# Mutating a minibinder against prefoldin subunit 4

The surface covered by the binder centred on a largely hydrophobic β-hairpin in prefoldin subunit 4 from Pancrustacea, together with parts of the flanking helices. The 72-residue minibinder laid a strand along each edge of this hairpin and gathered its helices around the turn. Structures and binding outcomes alike came from computational prediction, and none was measured.

Target sequence: MASGKATVQADSDVHITYEDQQKINKFARLNAKLEVLKDEIKQKQNDLKSLEDAVEEIALLDDDEKIAYLIGEVFIYQNTEKTQNCLDDAKKDIEKEIKDLTSESVGVTELMSDLKTHLYGKFGSSINLEADEE

Starting binder: SMLEFAKEFLEEYKDKYELEVYEKDGKAEVDIPEEYADEFKKKLIDAIENNEDYKEEYKKQKNSGSVVKRVN

The two are predicted to dock like this:
């Protein structure tokens, strides 16, 4: 899992309210969610590339070539034109999924930015919400 | 398994859609008269997507570049 780390310096001088702890916990959950979304987007982009490669491969075949297209563990024989249409539909589905995941990741990033501004405003250098490079 | 589901589905509809079913490398391959192909594909997809056990597996599979192969 990508880092959901949010830490406050464990010092007896720092006062953390219950509400502050809830915001710290929410930031960590959102950060973990963001890393999951990034991984999903990357996987969908790889899938799209694979489908694009398949489209190019099919484009080299004659119109009367018999191609097996996989649906739920069943390969269905069909010509190149129908195969191209099926691949185009699959590409559109993946493109929509990428768009939806990207929109969700933007929303998560905005929530994290709001929490970061509040927590750094209150705790300054006593809190570390920046992942990685340390 | 989704494979067993698919094989039972093919047997159920074999006569209705005049399916010619072959087994290669442990998977079913099907030749369908063109007039029935679109209807059969829709019915198969609907059956998979209405099954809670297999719909997520199918979703991952259909996005793979391995969904096509040459018959020969």
């Amino acid at each position: 899992m990508a880092s959901g780390k949010a830490t406050v310096q464990a010092d007896s001088d720092v006062h953390i309210t219950y509400e502050d702890q809830q915001k710290i916990n929410k930031f960590a959950r959102l950060n973990a969610k963001l890393e999951v979304l990034k991984d999903e987007i990357k996987q969908k982009q790889n899938d799209l590339k694979s489908l694009e490669d398949a489209v190019e491969e099919i484009a080299l075949l004659d119109d009367d070539e018999k191609i097996a297209y996989l649906i739920g563990e069943v390969f269905i024989y069909q010509n190149t034109e129908k195969t191209q249409n099926c691949l185009d539909d699959a590409k559109k589905d993946i493109e929509k999924e990428i768009k939806d995941l990207t929109s969700e990741s933007v929303g998560v990033t905005e929530l994290m930015s709001d929490l970061k501004t509040h927590l750094y405003g209150k705790f300054g250098s006593s809190i570390n919400l920046e992942a990685d490079e340390e | 398994s989704m494979l067993e589901f698919a094989k039972e589905f093919l047997e159920e509809y074999k006569d209705k859609y005049e399916l010619e079913v072959y087994e290669k490398d442990g998977k079913a391959e099907v030749d369908i008269p063109e007039e029935y192909a679109d209807e059969f594909k829709k019915k198969l997809i609907d059956a998979i997507e209405n099954n809670e056990d297999y719909k997520e597996e199918y979703k991952k599979q259909k996005n793979s570049g391995s969904v096509v192969k040459r018959v020969n």

Each mutant was made from the running best and compared with it. Residues belong to the binder unless described as the target's.

## Phenylalanine in place of Lys41, threonine in place of Gln61, methionine in place of Lys69

Lys41 lay against target Ile71 and Ile76 and hydrogen-bonded to target Gln78. Gln61 touched target Leu70 and bonded to the target's Gly72 backbone, while Lys69 paired backbones with target Ala68.

Predicted binding was reduced. Phe41 reached target Lys82 and Cys86 but lacked the hydrogen bond, Thr61 had no stable contact, and Met69 moved towards target Ala54 and Ile58. The strand pairing slipped by one residue, which may have outweighed the new packing.

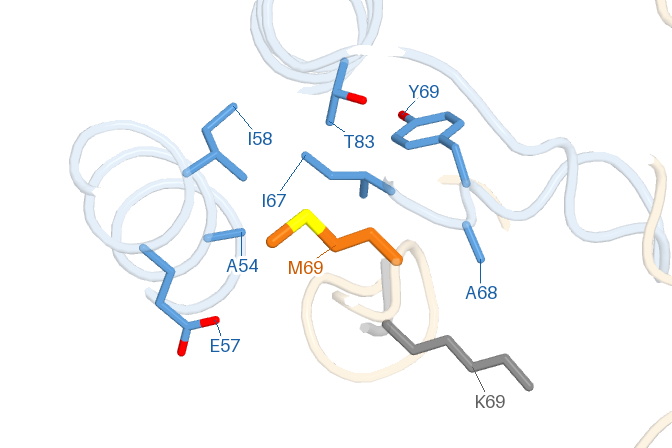
Methionine (orange) in place of Lys69 (gray, superposed on the new pose), with target residues including Ala54, Ile58 and Ala68 in blue. Here and below, any dashes link polar atoms that lie close in one sampled model; the text follows the consensus of the predictions, so the two can differ.

## Aspartate in place of Glu29, valine in place of Phe40, arginine in place of Tyr58

Glu29 rested on target Phe75 and Tyr77, hydrogen-bonding to the latter. Phe40 touched target Ile76, and Tyr58 covered target Ile71 and Gly72.

This mutant underperformed in silico. Asp29 retained only target Tyr77, Val40 lost contact, and Arg58 merely grazed the turn. Thinner coverage of the hydrophobic hairpin was a plausible cause.

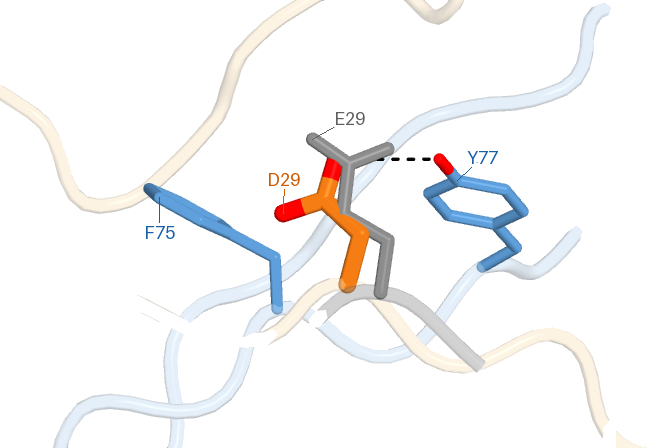
Aspartate in place of Glu29, beside target Phe75 and Tyr77.

## Phenylalanine in place of Tyr22, methionine in place of Lys59, aspartate in place of Arg70

Tyr22 leaned on target Tyr77, Lys59 brushed target Glu97, and Arg70 touched target Leu61 and formed a salt bridge with target Glu65.

Predicted affinity decreased. Phe22 kept its contact, Met59 had none that persisted, and Asp70 lay near target Glu57. Exchanging a salt bridge for like-charge repulsion probably contributed.

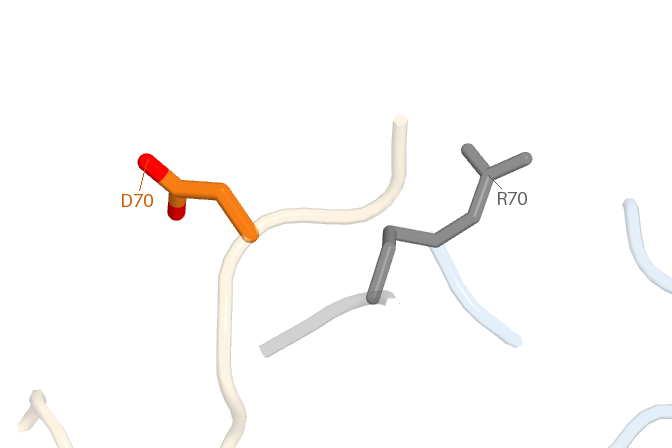
Aspartate in place of Arg70, with the old binder superposed on the new pose and no target residue near enough to draw.

## Isoleucine in place of Asn63

Asn63, in the third helix, rested against target Ile94.

Predicted binding was essentially unchanged. Ile63 only skimmed the target's helices, including Leu51, Ala90 and Ile94, and was apparently too loosely buried to profit from its hydrophobicity.

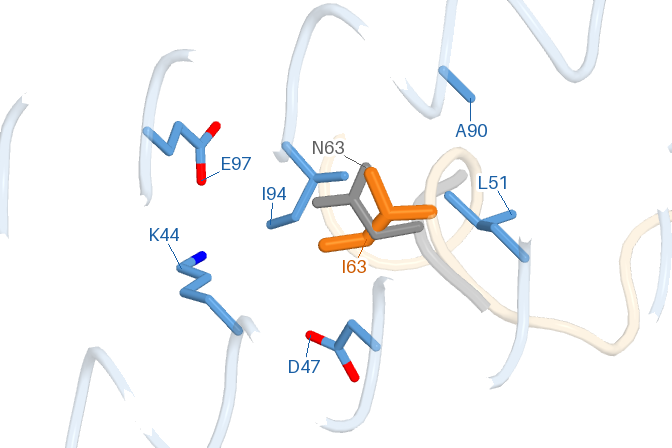
Isoleucine in place of Asn63, among target residues including Asp47, Leu51 and Ile94.

## Valine in place of Ile45

From the second helix, Ile45 contacted target Ile71.

The mutant performed about equally in silico. Valine reached the same residue, suggesting that the extra carbon was dispensable.

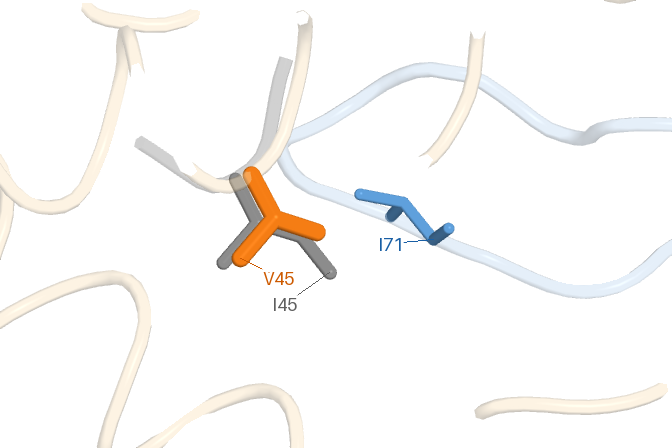
Valine in place of Ile45, next to target Ile71.

## Leucine in place of Ile48, arginine in place of Lys62, glycine in place of Val67

Ile48 touched target Gly72, and Lys62 formed a salt bridge with target Asp93. Val67, just before the third strand, lay on target Tyr69 and paired backbones with target Leu70.

Predicted affinity increased, and all three mutations entered the running best. Leu48 added target Ile71, while Arg62 kept the bridge and added target Ala90. Gly67 preserved the backbone bond, and neighbouring Val68 exchanged target Ile67 for Ile58. Fuller packing and a more adaptable backbone were both possible explanations.

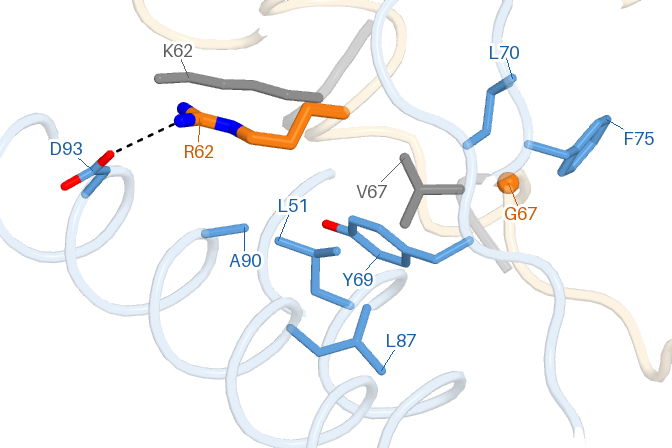
Glycine in place of Val67 and arginine in place of Lys62, with target residues including Tyr69, Leu70, Ala90 and Asp93.

## Isoleucine in place of Val71

Val71 paired backbones with target Lys66 and also touched target Ile67, Ala68 and Tyr77.

There was no appreciable predicted change. Ile71 reproduced these contacts, so either branched side chain seemed adequate.

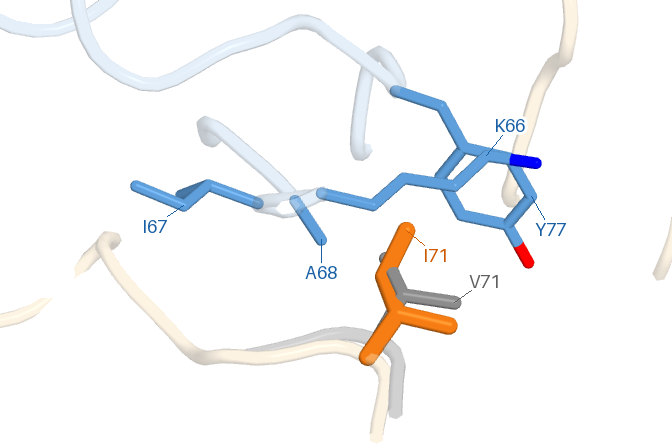
Isoleucine in place of Val71, beside target Lys66, Ile67, Ala68 and Tyr77.

## Lysine in place of Arg62, alanine in place of Ser64, leucine in place of Lys69

Arg62 engaged target Ala90 and Asp93, and Ser64 grazed target Ser50. Lys69 paired with target Ala68 and lay against target Phe75.

The result was a predicted loss. Lys62 kept only the salt bridge, Ala64 remained peripheral, and Leu69 turned to target Tyr69. The strand slipped as it had in the Met69 mutant, hinting that hydrophobic residues here favoured another alignment.

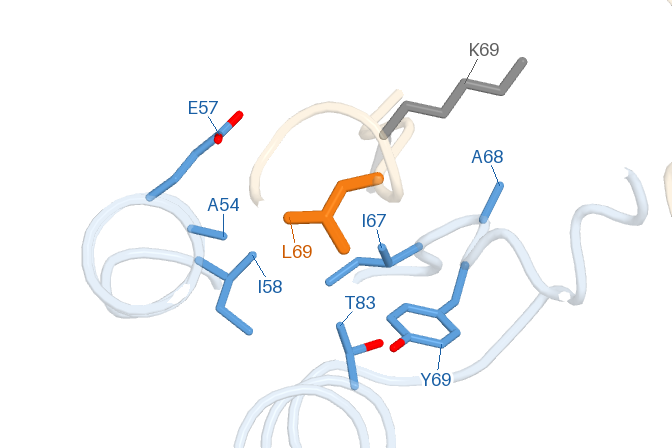
Leucine in place of Lys69, with target residues including Ile58, Ala68 and Tyr69.

## Asparagine in place of Asp38, methionine in place of Gln61, histidine in place of Gly65

Asp38 formed a salt bridge with target Lys82. Gln61 touched target Leu70 and hydrogen-bonded to the backbone of target Gly72 and Glu73, while Gly65 lay lightly against the helix around target Leu51.

The combination reduced predicted binding. Asn38 lost the bridge, Met61 lay on target Gly72 without hydrogen bonds, and His65 made only glancing contacts. The missing polar interactions were a likely cause.

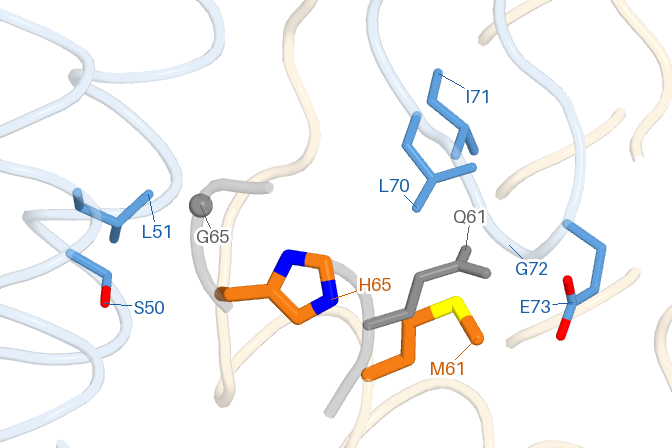
Methionine in place of Gln61 and histidine in place of Gly65, near target Ser50, Leu51 and Leu70 to Glu73.

## Glutamate in place of Asp38, glutamine in place of Lys41, phenylalanine in place of Tyr58

Asp38 paired with target Lys82, and Lys41 bonded to target Gln78 while lying across target Ile71 and Ile76. Tyr58 touched target Ile71.

Predicted affinity fell. Gln41 and Phe58 maintained hydrophobic contact, but the hydrogen bond disappeared, and Glu38 scarcely reached target Lys82. These polar pairings may have depended on side-chain geometry as well as charge.

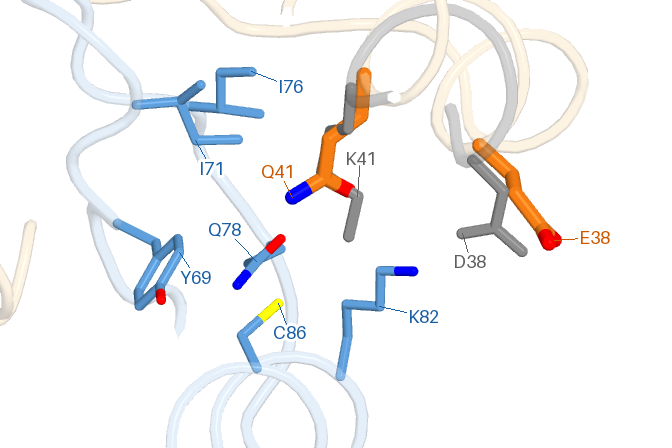
Glutamine in place of Lys41 and glutamate in place of Asp38, with target residues including Ile76, Gln78 and Lys82.

## Alanine in place of Gly67

Gly67 made a backbone hydrogen bond with target Leu70.

This mutation alone produced a predicted loss. The bond survived, but Val68 left target Ile58. Even a methyl group may have restricted how the adjoining strand settled.

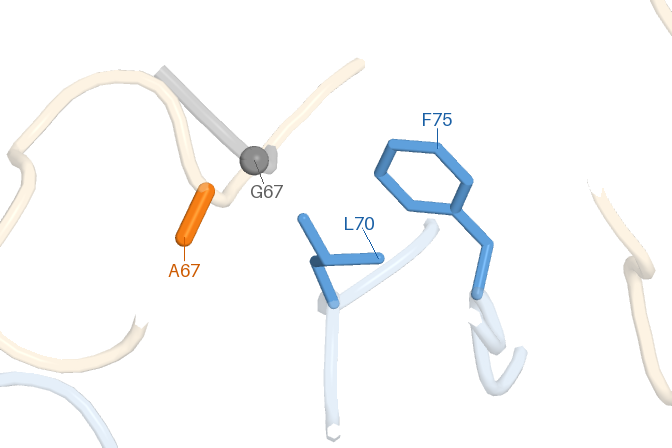
Alanine in place of Gly67, beside target Leu70 and Phe75.

## Asparagine in place of Ala6, tyrosine in place of Asp31, valine in place of Gly67

Ala6 brushed target Gly72 and Val74. Asp31 bridged to target Lys66 and touched target Tyr77, and Gly67 paired with target Leu70.

Predicted affinity decreased sharply. Asn6 bonded to the target's Gly72 backbone and Val67 regained target Tyr69, but Tyr31 lost the salt bridge and Tyr22 left target Tyr77. A side chain at position 67 may again have been costly, although its share was unresolved.

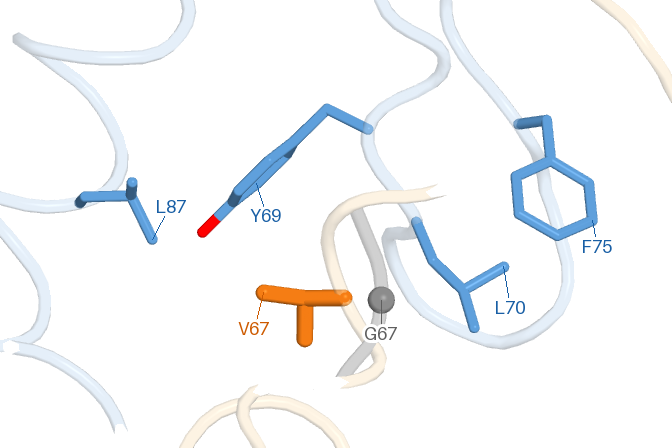
Valine in place of Gly67, with target Tyr69, Leu70, Phe75 and Leu87.

## Leucine in place of Lys27, asparagine in place of Leu48, serine in place of Val68

Lys27 lay on target Leu70 and Phe75 and bridged to target Glu73. Leu48 covered target Ile71 and Gly72, and Val68 touched target Ile58 and Tyr69.

The predicted loss was large. No reliable binding arrangement emerged, so new contacts could not be assigned. Making two hydrophobic positions polar while removing a charge pair plausibly undermined the interface.

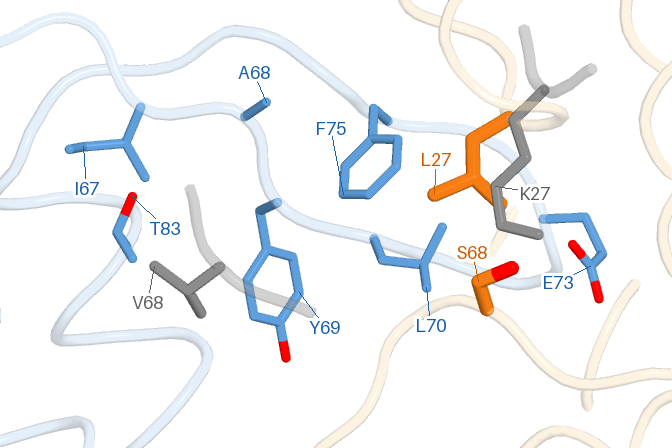
Serine in place of Val68 and leucine in place of Lys27, superposed on the earlier pose near target Tyr69, Glu73 and Phe75.

## Methionine in place of Gln61

Gln61 rested on target Leu70, with its amide bonded to the backbone of the target's turn.

The single mutant underperformed in silico. Met61 packed against target Leu70, Gly72 and Glu73 without those bonds, and neighbouring contacts loosened. Consistent with the Thr61 mutant, the turn appeared to need a polar partner long enough to reach it.

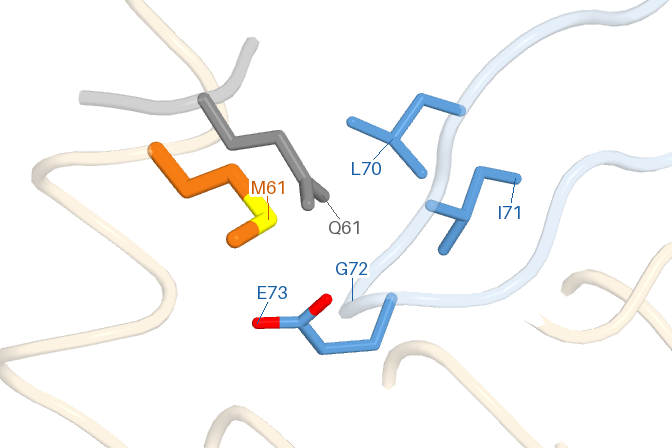
Methionine in place of Gln61, beside target Leu70 to Glu73.

## Arginine in place of Lys59

In the running best, Lys59 formed a salt bridge with target Glu97.

Predicted affinity held roughly steady. Arg59 drew away, but Arg62 and Asn63 engaged target Glu97 instead, perhaps compensating.

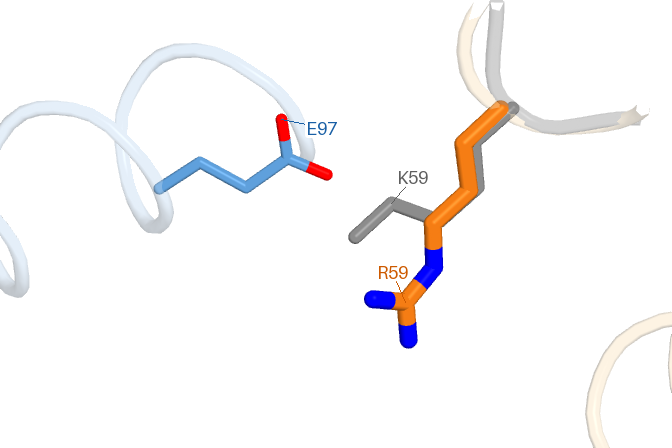
Arginine in place of Lys59, near target Glu97.

## Arginine in place of Lys69

Lys69 paired backbones with target Ala68 and touched both it and target Phe75.

Predicted binding stayed much the same. Arg69 lost target Phe75 but preserved the pairing, suggesting that either long, basic residue suited this alignment.

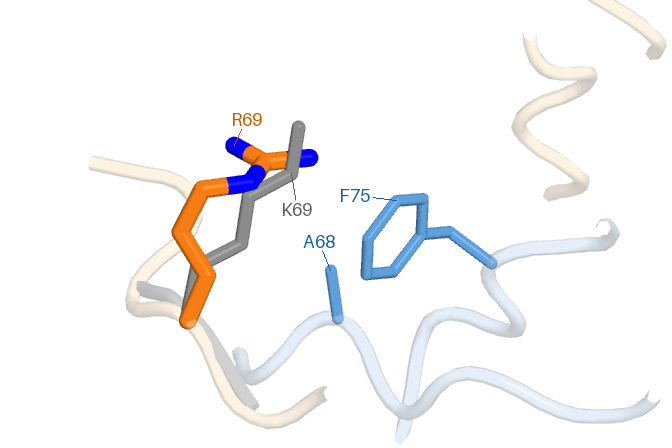
Arginine in place of Lys69, beside target Ala68 and Phe75.

## Methionine in place of Tyr22, alanine in place of Lys69, glycine in place of Arg70

Tyr22 contacted target Tyr77, Lys69 paired with target Ala68, and Arg70 engaged target Leu61 and Glu65.

A predicted loss followed. Met22 and Ala69 retained little contact, Gly70 took over the bond to target Ala68, and Val71 lost its bond to target Lys66. Removing the long side chains probably unsettled the third strand.

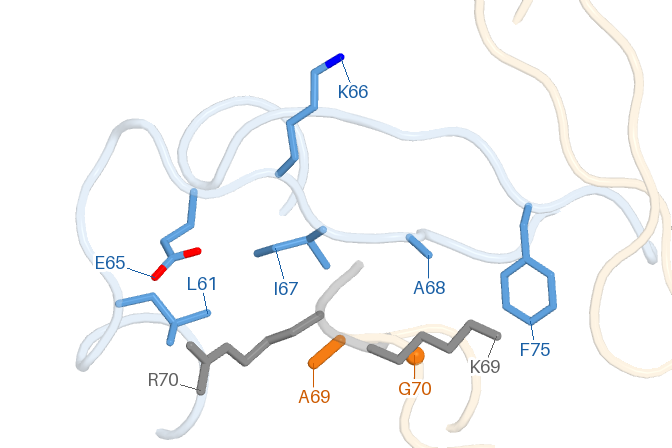
Alanine in place of Lys69 and glycine in place of Arg70, with target residues including Leu61, Glu65 and Ala68.

## Valine in place of Lys27, valine in place of Glu29, isoleucine in place of Gly65

Lys27 bridged to target Glu73, Glu29 hydrogen-bonded to target Tyr77, and both lay on target Phe75. Gly65 skimmed target Ser50, Leu51 and Ala54.

Predicted binding was greatly reduced. Both valines still touched target Phe75, but the polar interactions vanished. Ile65 pressed on target Ser50 and may have displaced the third helix, which lost contacts with target Ala90 and Glu97.

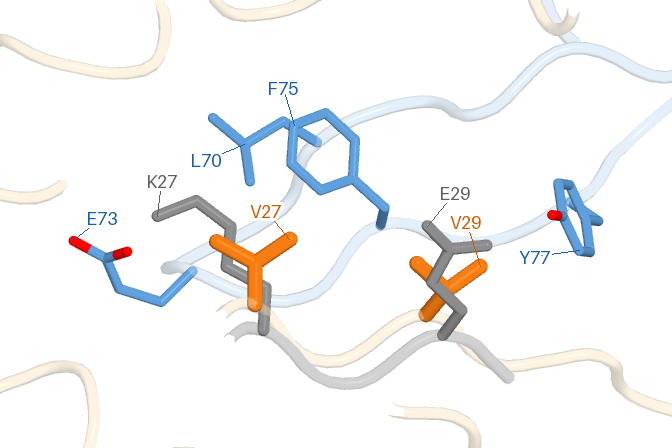
Valines in place of Glu29 and Lys27, beside target Leu70, Glu73, Phe75 and Tyr77.

## Threonine in place of Ala28

Ala28, in the second strand, paired backbones with target Phe75.

The mutant outperformed the running best in silico and replaced it. Thr28 kept the pairing and packed against target Val74, as Ala6 now did, while Val30 shifted to target Ile76. A β-branched residue suits a strand, and the added packing apparently outweighed lost contacts, including the bridge from Lys27 to target Glu73.

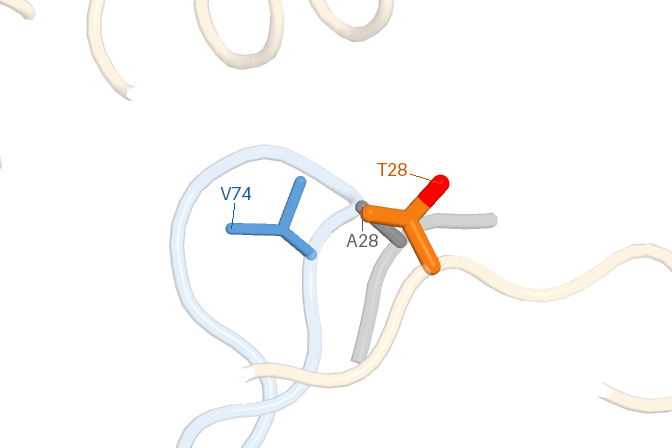
Threonine in place of Ala28, against target Val74.

## What the predictions favoured

The best design carried Thr28, Leu48, Arg62 and Gly67, and its predicted binding was far better than that of the starting binder, with a confidently modelled interface.

Final binder: SMLEFAKEFLEEYKDKYELEVYEKDGKTEVDIPEEYADEFKKKLIDALENNEDYKEEYKKQRNSGSGVKRVN

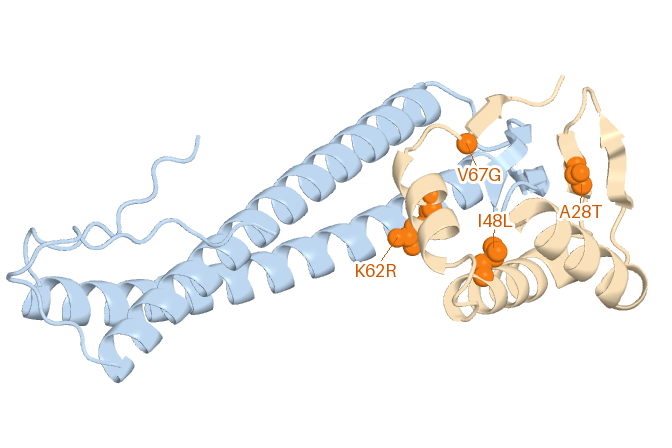
The final complex, with the target in pale blue, the binder in pale orange and the mutated side chains as orange spheres.

The predictions favoured backbone pairing along both hairpin edges, with Thr28 and Val30 against target Phe75 and Tyr77, and Gly67, Lys69 and Val71 against target Leu70, Ala68 and Lys66. Single mutants supported threonine at 28, glutamine at 61 and glycine at 67. They also allowed isoleucine or valine at 45 and 71, and lysine or arginine at 59 and 69.

Evidence from combined mutations was less specific. It favoured hydrophobic residues at 48 and 68, and retention of the polar pairings of Glu29, Asp38, Lys41, Arg62 and Arg70 with target Tyr77, Lys82, Gln78, Asp93 and Glu65, respectively. The changes to avoid, on these predictions, were a side chain at 67, bulk at 65, an acid at 70, and hydrophobic replacements that sacrificed bonds to the target's turn or shifted the strand pairing.